A loop lysine flanked by two methionines, the arrangement that typically carries biotin in this family, marks the edge of the binding site on the target, a biotin/lipoyl-containing protein from Bacilli. The binder is an antibody Fv. All structures and binding effects described here come from a predictive model, not from experiments.

Target sequence: TFKTRLKAEPTNREQIGATMSGSVLDVLVKKGDNVKKGDTLMITEAMKMETAIEARFDGEVAHVYVSSVDTISSFDLLIEVTEK

Starting design: VH: QVQLVESGGGVVRPGRSLRLSCAASGFTLSSYSMNWVRQAPGKGLEWVAYIYAFIGVTYYRDSVKGRFTISRDDSKNTLYLQMNSLRTEDTAVYYCARRAGGDDDGHHSGNAMDVWGLGTTVTVSS VL: DIVMTQSPLSLSVTPGEPASISCRSSQSLVNTNGNNLLDWYLQKPGHSPQLLIYLASNRFSGVPDRFSGSGSGTEYTLKISRVEAEDVGVYYCMQGDRLPRTFGQGTKLEIK

This is the structural model for those sequences.
């Protein structure tokens, strides 16, 4: 079964997308969690290099679109955080 | 010849500290996410702490948060577990374990641990 | 935390006979791509654990093909088609879906 992923909109600062193709290693938050600017939300891997995806502002996790070990493509929408 | 060798275990009284070392050979430690896993005498395996490759983000089981610190020294290719405020329930054999990396074709092994050390024993007793 | 429950906790097997070990998780371990984040380990007496099966059904390098894994969601099984003396030890399942990683209680395999 093919999974069609939404793409993050570049101008929507509440949406965080993948920077390149790779995979999700761990998601460290869930819908409803309060986060502070700089908190690590998830870890992704591309070309054997791991990257932390961090909250850009204080907020609440609105949606999580991916799970551990998911494959992802550039610009795939990963997580949405409502600014507070 | 990929190998992990732990050291630094011993017998200590509650409230004291120990630092465990895990020397890696045959691979670059900082290129792999690393785990500490422990096993109390006669008991099962219990995951303790994690450090992600390159970026060095860390994560701990709740019972050790604030007391244990996982770290690494890339120049010595060595992983550490600093254990402060030790309690009797921390008594265990401690293993370091490497998260399996993906292969060159991008195939994923998930979060499985493919290389384990021999273990070092920590005994915390009055 | 995800609770992993193994069954049975011990079993005694006549050499050459099959063995089956079950592992159940308190929540689904399937990701959105359909991968099952469940691994199996064997700890032989006096040794460190060693990886047998990753992502529910893939044998790790060097693991004999008499070992097979299956299952999805919350129910997983490790099978050994013909038990050999070298297979004695404690078998653990582990979920890799969430932190903290969690193991089952272990299943001790003995030879009759």

Residues are numbered sequentially along each chain, and binder residues are labelled heavy or light. The lysine is target K48. Beside it, the heavy loops cover strands bearing target L25, D26, I43 and E50. Light CDR-L1 meets target S68 to T71, and light CDR-L3 reaches target D26 and S68. Each round is compared with the parent, the best design up to that point.

## Round 1: heavy 57 and 110, light 101

Heavy V57→S changes a residue resting on target I43, heavy G110→L enlarges one grazing target V69, and light R101→P removes a salt bridge to target D26. The variant is expected to be a weaker binder and is dropped. No reliable complex is predicted. Losing the charge pair is a plausible cause, though the proline or the loss of glycine could also distort a loop.

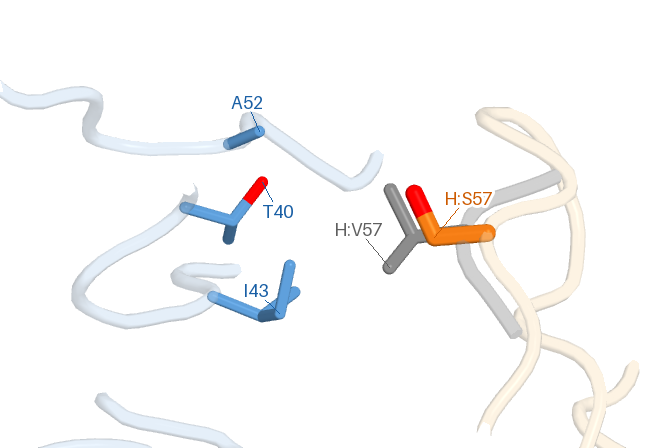
Heavy V57→S is shown with the old side chain gray, the new one orange, and target T40, I43 and A52 blue. Each close-up shows one of several predicted models, with close polar atoms joined by dashes; only those that persist from model to model count as bonds in the text.

## Round 2: light 32, 37 and 99

The mutations are light T32→W, L37→I and L99→Q. The threonine hydrogen-bonds to target R5 and D70, light L37 lies against target S68 and V69, and light L99 against target D26. Predicted binding is about the same, so the parent stays.

The tryptophan spreads over target K3, T4, R5 and D70, the isoleucine keeps target V69, and the glutamine meets target L28. The added surface may offset hydrogen bonds lost at light 32 and neighbouring light N33.

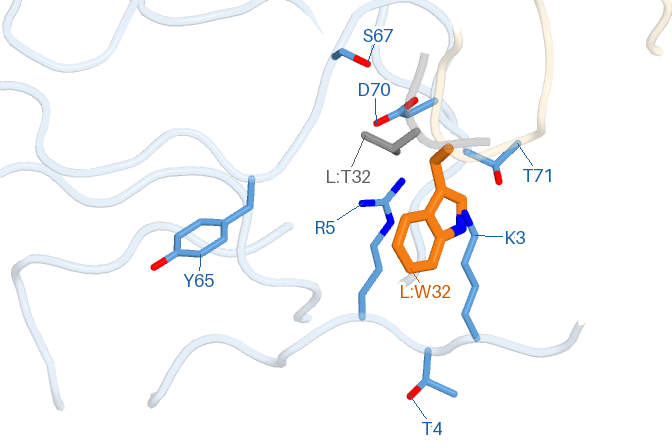
Light T32→W is shown beside target K3, T4, R5 and D70.

## Round 3: heavy 99 and 104, light 32

Heavy R99→L replaces an arginine that touches target L25 and pairs with target E50. Heavy D104→E lengthens an acid near target K48, and light T32→S trims the partner of target R5 and D70. Together they are expected to hurt badly, and the model cannot place the binder with confidence. Two of the changes are conservative, so suspicion falls on the lost positive charge, although it is not tested alone.

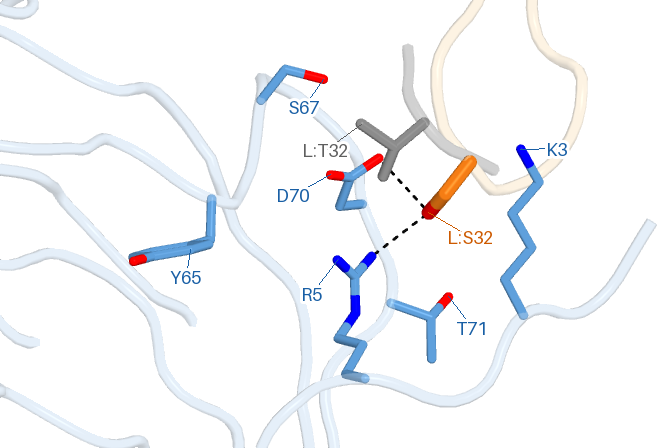
Light T32→S appears with target R5, D70 and their neighbours.

## Round 4: light 31 and 33

Light N31→Y and N33→S alter two asparagines around target D70. The first hydrogen-bonds to that acid and the backbone of target S68 and V69, and the second to target R5, D70 and T71. A much weaker binder is expected, with no dependable structure of the complex. A short amide can both donate and accept hydrogen bonds, and these replacements probably cannot reproduce that geometry.

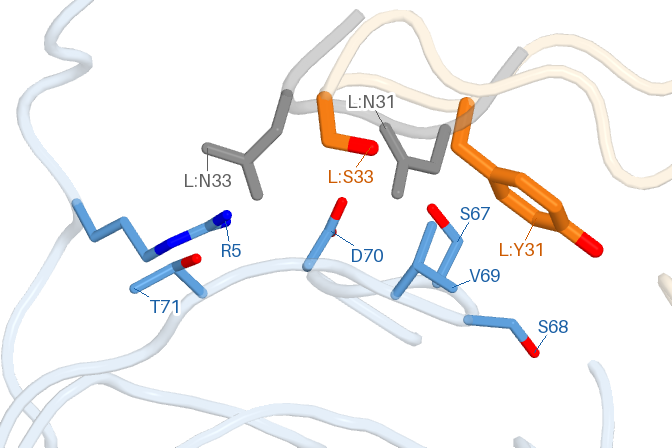
Light N31→Y and N33→S are drawn with target R5 and S67 to T71.

## Round 5: heavy 33, light 96 and 97

Heavy S33→T modifies a hydrogen-bond partner of target E50. It comes with light G96→L, which brushes target S68, and light D97→W, whose backbone bonds to that serine. The set is expected to make little difference and is not kept.

The threonine preserves the bond to target E50, the leucine remains marginal, and the tryptophan leans on target S67. A new backbone bond from heavy F54 to target E50 may help balance small losses elsewhere.

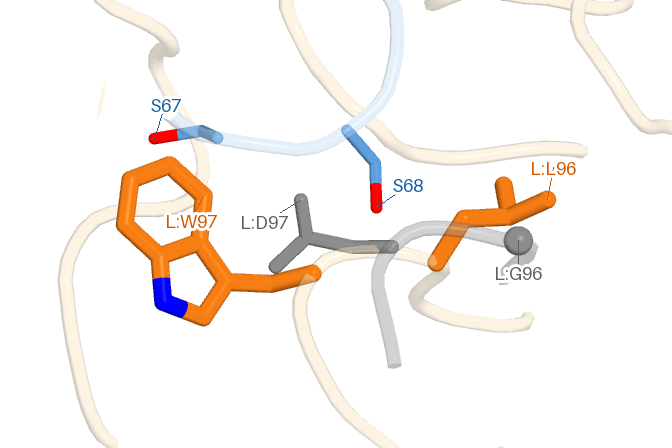
Light G96→L and D97→W are shown near target S67 and S68.

## Round 6: heavy 54, light 32

Heavy F54→I removes a ring lying on target M49, while light T32→M removes the hydroxyl facing target R5 and D70. The pair is expected to hurt severely. Without a trustworthy binding mode, the cause remains open. Light 32 accepts tryptophan in round 2, so losing the hydroxyl is unlikely to be the whole explanation.

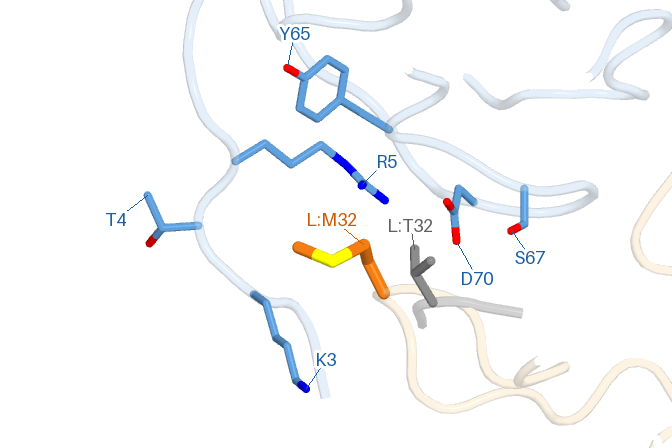
Light T32→M is drawn among target K3, T4, R5 and D70.

## Round 7: light 97, 99 and 101

Light D97→E, L99→R and R101→G all fall in CDR-L3, where the old residues respectively bond to target S68, lie against target D26 and form a salt bridge with it. This design is expected to be a weaker binder, and its placement is uncertain. As in round 1, light R101 is gone, which suggests that its charge pair matters and that a nearby arginine is no ready substitute.

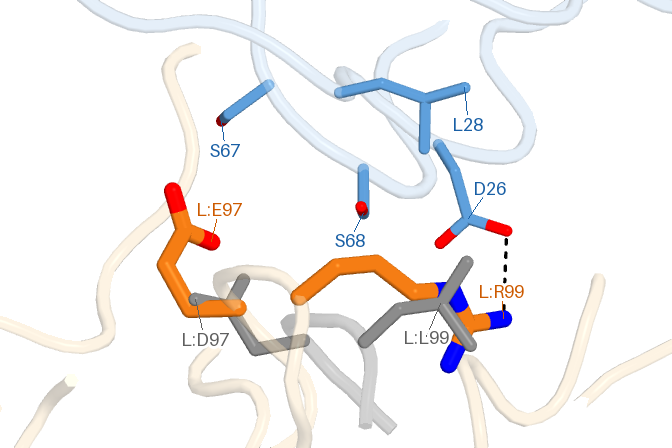
Light D97→E and L99→R appear with target D26, L28, S67 and S68.

## Round 8: heavy 111

Heavy N111→H changes a CDR-H3 residue that only skims target L25, D26 and V69. The result is expected to be a much stronger binder and becomes the parent.

The histidine settles against target L25 and hydrogen-bonds to its backbone and to target D26. As the only mutation, it earns the credit. Its ring probably fills space that asparagine leaves open while still offering polar atoms to the strand.

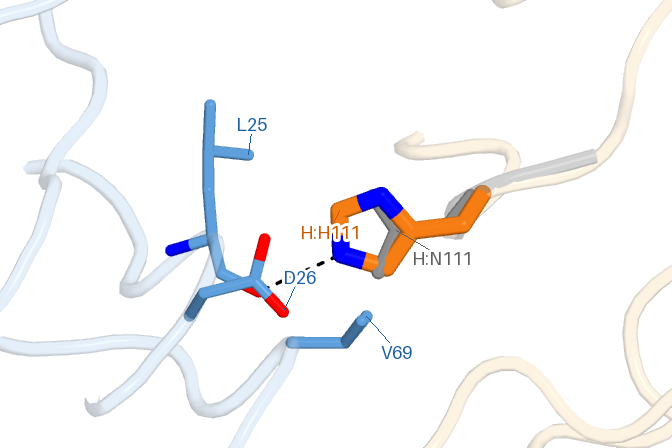
Heavy N111→H is shown with target L25, D26 and V69.

## Round 9: light 34 and 99

Light G34→L adds a side chain where there is no lasting target contact, and light L99→R replaces the leucine against target D26. These mutations are expected to hurt.

The arginine touches target D26 and L28 without forming a salt bridge, and the new leucine hardly reaches target T1. Light T32 loses its packing against target D70, so the glycine may be helping to shape CDR-L1.

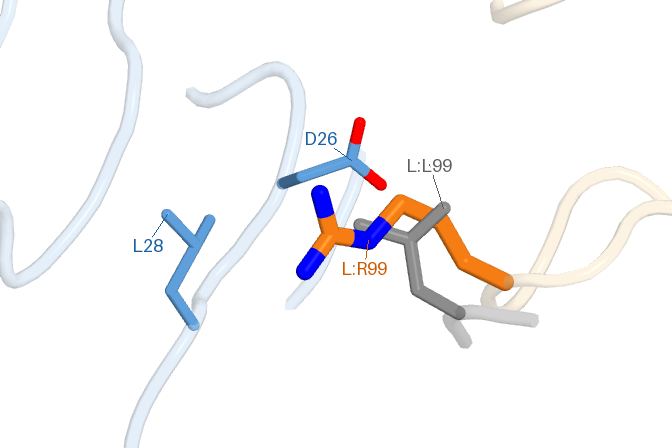
Light L99→R is drawn beside target D26 and L28.

## Round 10: heavy 108

Heavy H108→T replaces a histidine that, in this parent, hydrogen-bonds to target S23 and rests on target V69. Binding is expected to be essentially unchanged, and the parent stands. Threonine keeps the contact with target V69 and gives up the hydrogen bond, which therefore seems to contribute little.

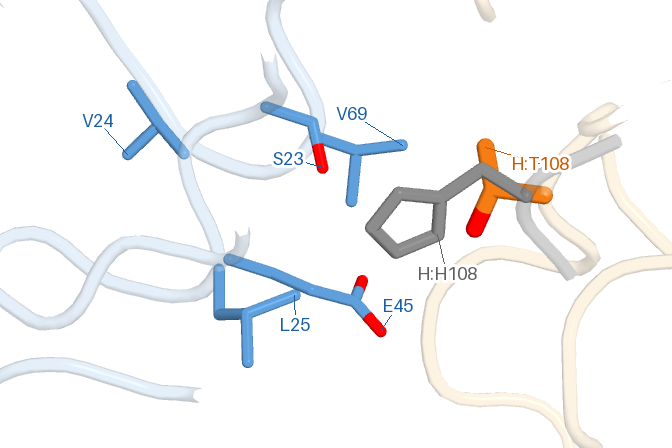
Heavy H108→T appears with target S23, L25, E45 and V69.

## Round 11: heavy 108, light 33

Heavy H108→W enlarges the same neighbour of target S23 and V69. Light N33→L replaces an asparagine bonded to target D70 and the backbone of target T71. The prediction is for a weaker binder.

Tryptophan covers target L25, E45 and V69, while leucine touches target D70 and T71 without hydrogen bonds. Covering acidic groups without supplying polar partners may be costly at either position.

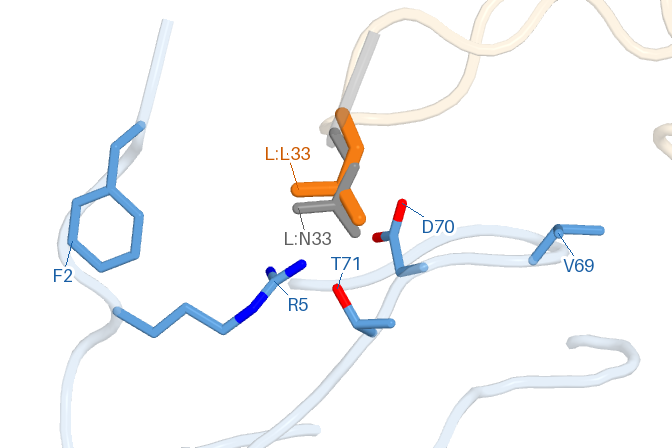
Light N33→L is shown near target R5, D70 and T71.

## Round 12: heavy 33 and 102

Heavy S33→K replaces the serine bonded to target E50, and heavy G102→W a glycine just within reach of target K48. The combination is expected to help greatly, and both mutations pass into the parent.

The lysine forms salt bridges with target E45 and E50 and lies along target L25. The backbones of heavy F54 and I55 also gain bonds to target E50. Since the tryptophan finds no stable contact, the lysine is the likelier source of the gain, though an effect on CDR-H3 shape cannot be excluded.

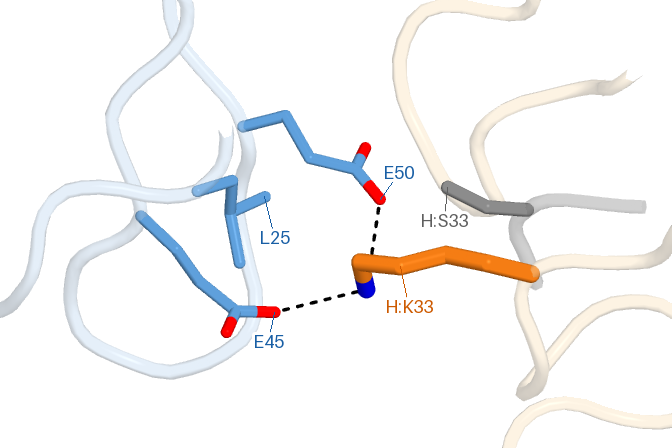
Heavy S33→K is drawn with target L25, E45 and E50.

## Round 13: heavy 54, light 32 and 99

Heavy F54→L changes the ring on target M49, light T32→N the partner of target R5 and D70, and light L99→N the leucine on target D26. The trio is expected to hurt.

Heavy L54 keeps the old contacts, but light N32 loses target R5 and light N99 makes only glancing contact. Heavy K33 also trades target E45 for D26 and leaves target L25. The cost may be spread across these changes.

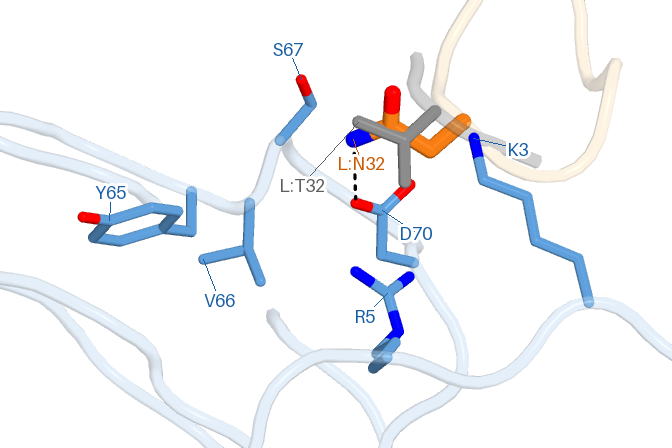
Light T32→N appears beside target K3, R5 and D70.

## Round 14: heavy 108, light 31 and 32

Heavy H108→M alters a contact with target V69. Light N31→W and T32→N alter the hydrogen bonds to target R5, S68, V69 and D70. This variant is expected to be a far weaker binder.

The methionine has no persistent contact, the tryptophan lies on target S67, and the new asparagine merely grazes target K3. Light N33 loses its bonds too. As in round 4, a large ring at light 31 may be dislodging the loop from target D70.

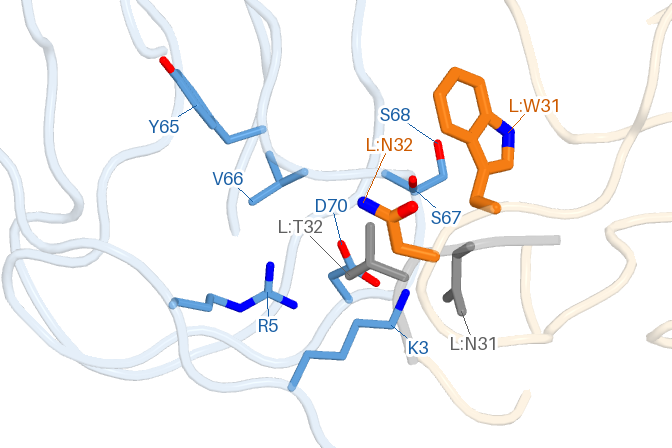
Light N31→W and T32→N are shown with target K3, R5, S67, S68 and D70.

## Round 15: heavy 33 and 54

Heavy K33→N removes the charge between target E45 and E50, and heavy F54→R replaces the ring against target M49. A weaker binder is expected.

The asparagine scarcely reaches target L25 and E50. The arginine bonds to the backbone of target K48 and touches target E50, but leaves target M49 and forms no salt bridge. Positive charge apparently needs the right position and reach to be useful here.

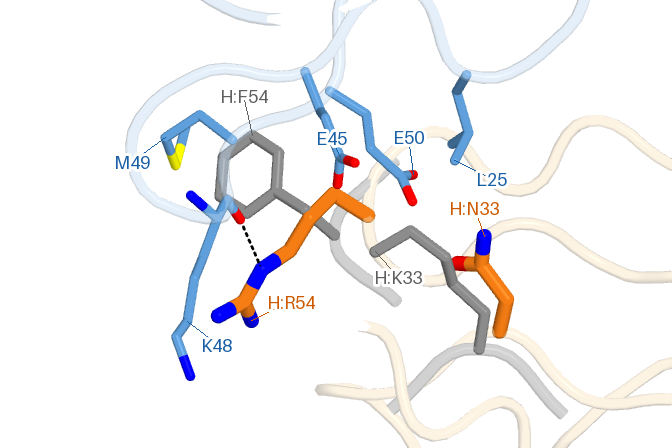
Heavy K33→N and F54→R are drawn with target L25, E45, K48, M49 and E50.

## Round 16: heavy 57, 102 and 108

Heavy V57→L and W102→Y change residues with no consistent target contact in the parent, and heavy H108→T revisits the contact with target V69. The set is expected to help, and all three are carried forward.

The leucine brushes target T40, I43 and A52, the tyrosine approaches target S23 and E45, and the threonine keeps target V69. Light N33 gains a bond to target T71. Because the threonine alone is neutral in round 10, the other two mutations are likelier contributors, but such faint contacts do not fully explain the gain.

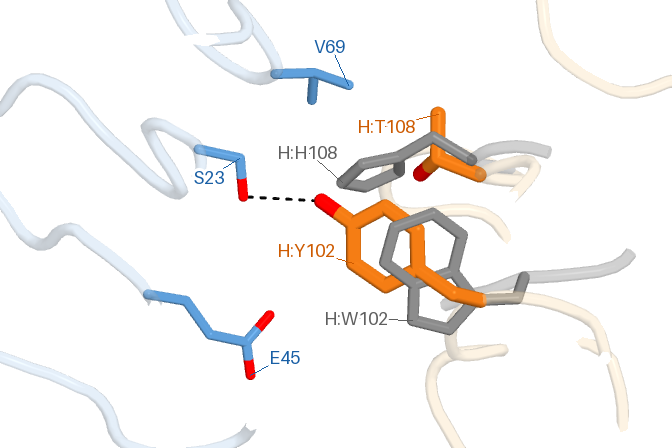
Heavy W102→Y and H108→T appear with target S23, E45 and V69.

## Round 17: heavy 59, light 97

Heavy Y59→N shrinks a residue resting on target L28, and light D97→G strips the side chain from one whose backbone bonds to target S68. The pair is expected to hurt and is not kept.

Both contacts fade, and light R98 loses its bonds to the backbone of target V27 and V29. Reduced packing and a looser CDR-L3 may outweigh a new bond from heavy Y102 to target E45.

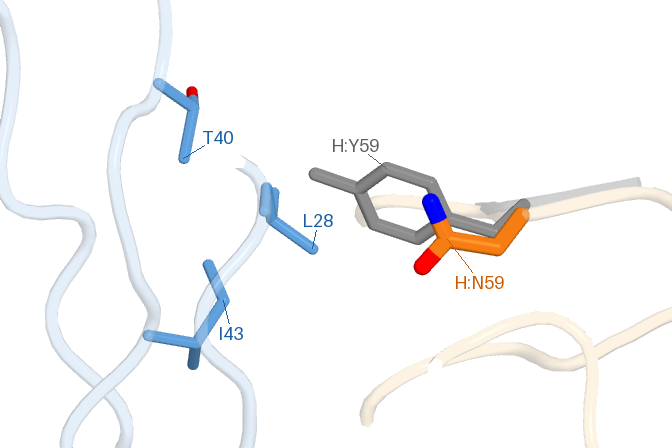
Heavy Y59→N is shown beside target L28, T40 and I43.

## The best design and what the target wants

The round 16 design ranks highest and is expected to be a much stronger binder than the start, with a confidently modelled interface. It carries heavy S33→K, V57→L, G102→Y, H108→T and N111→H, with the light chain unchanged.

Final design: VH: QVQLVESGGGVVRPGRSLRLSCAASGFTLSSYKMNWVRQAPGKGLEWVAYIYAFIGLTYYRDSVKGRFTISRDDSKNTLYLQMNSLRTEDTAVYYCARRAGYDDDGHTSGHAMDVWGLGTTVTVSS VL: DIVMTQSPLSLSVTPGEPASISCRSSQSLVNTNGNNLLDWYLQKPGHSPQLLIYLASNRFSGVPDRFSGSGSGTEYTLKISRVEAEDVGVYYCMQGDRLPRTFGQGTKLEIK

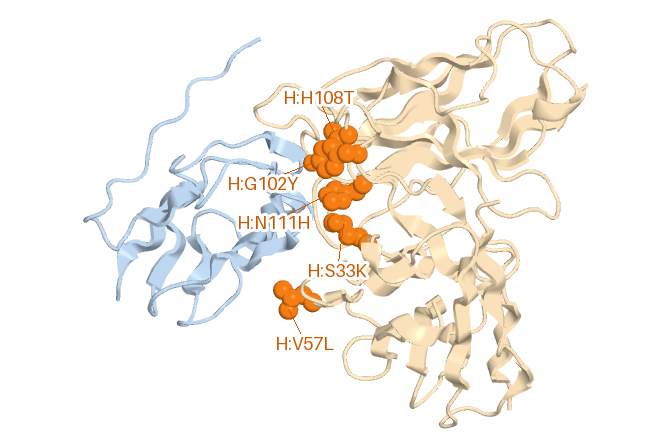
The final complex has the target in pale blue, the binder in pale orange, and side chains that differ from the start as orange spheres.

The predictions favor well-placed positive charges against the target's acids: lysine at heavy 33 for target E45 and E50, and arginine at light 101 for target D26. Histidine at heavy 111, which combines packing and a backbone bond at target L25, is the only gain traced to a single mutation. Aromatic heavy Y52, F54 and Y59 cover target I43, M49 and L28, while the backbone of heavy 53 to 55 holds target E50.

Around target D70, the predictions favor small polar residues, namely light N31, T32 and N33, though light 32 can accommodate tryptophan. Heavy 108 accepts histidine or threonine against target V69. The changes to avoid are large rings at light 31, loss of the amide at light 33, and removal of the positive charge at heavy 33, heavy 99 or light 101. Every variant lacking heavy F54 or Y59 is also predicted to be weaker. These cautions all rest on combined mutations, so the share of each position remains uncertain.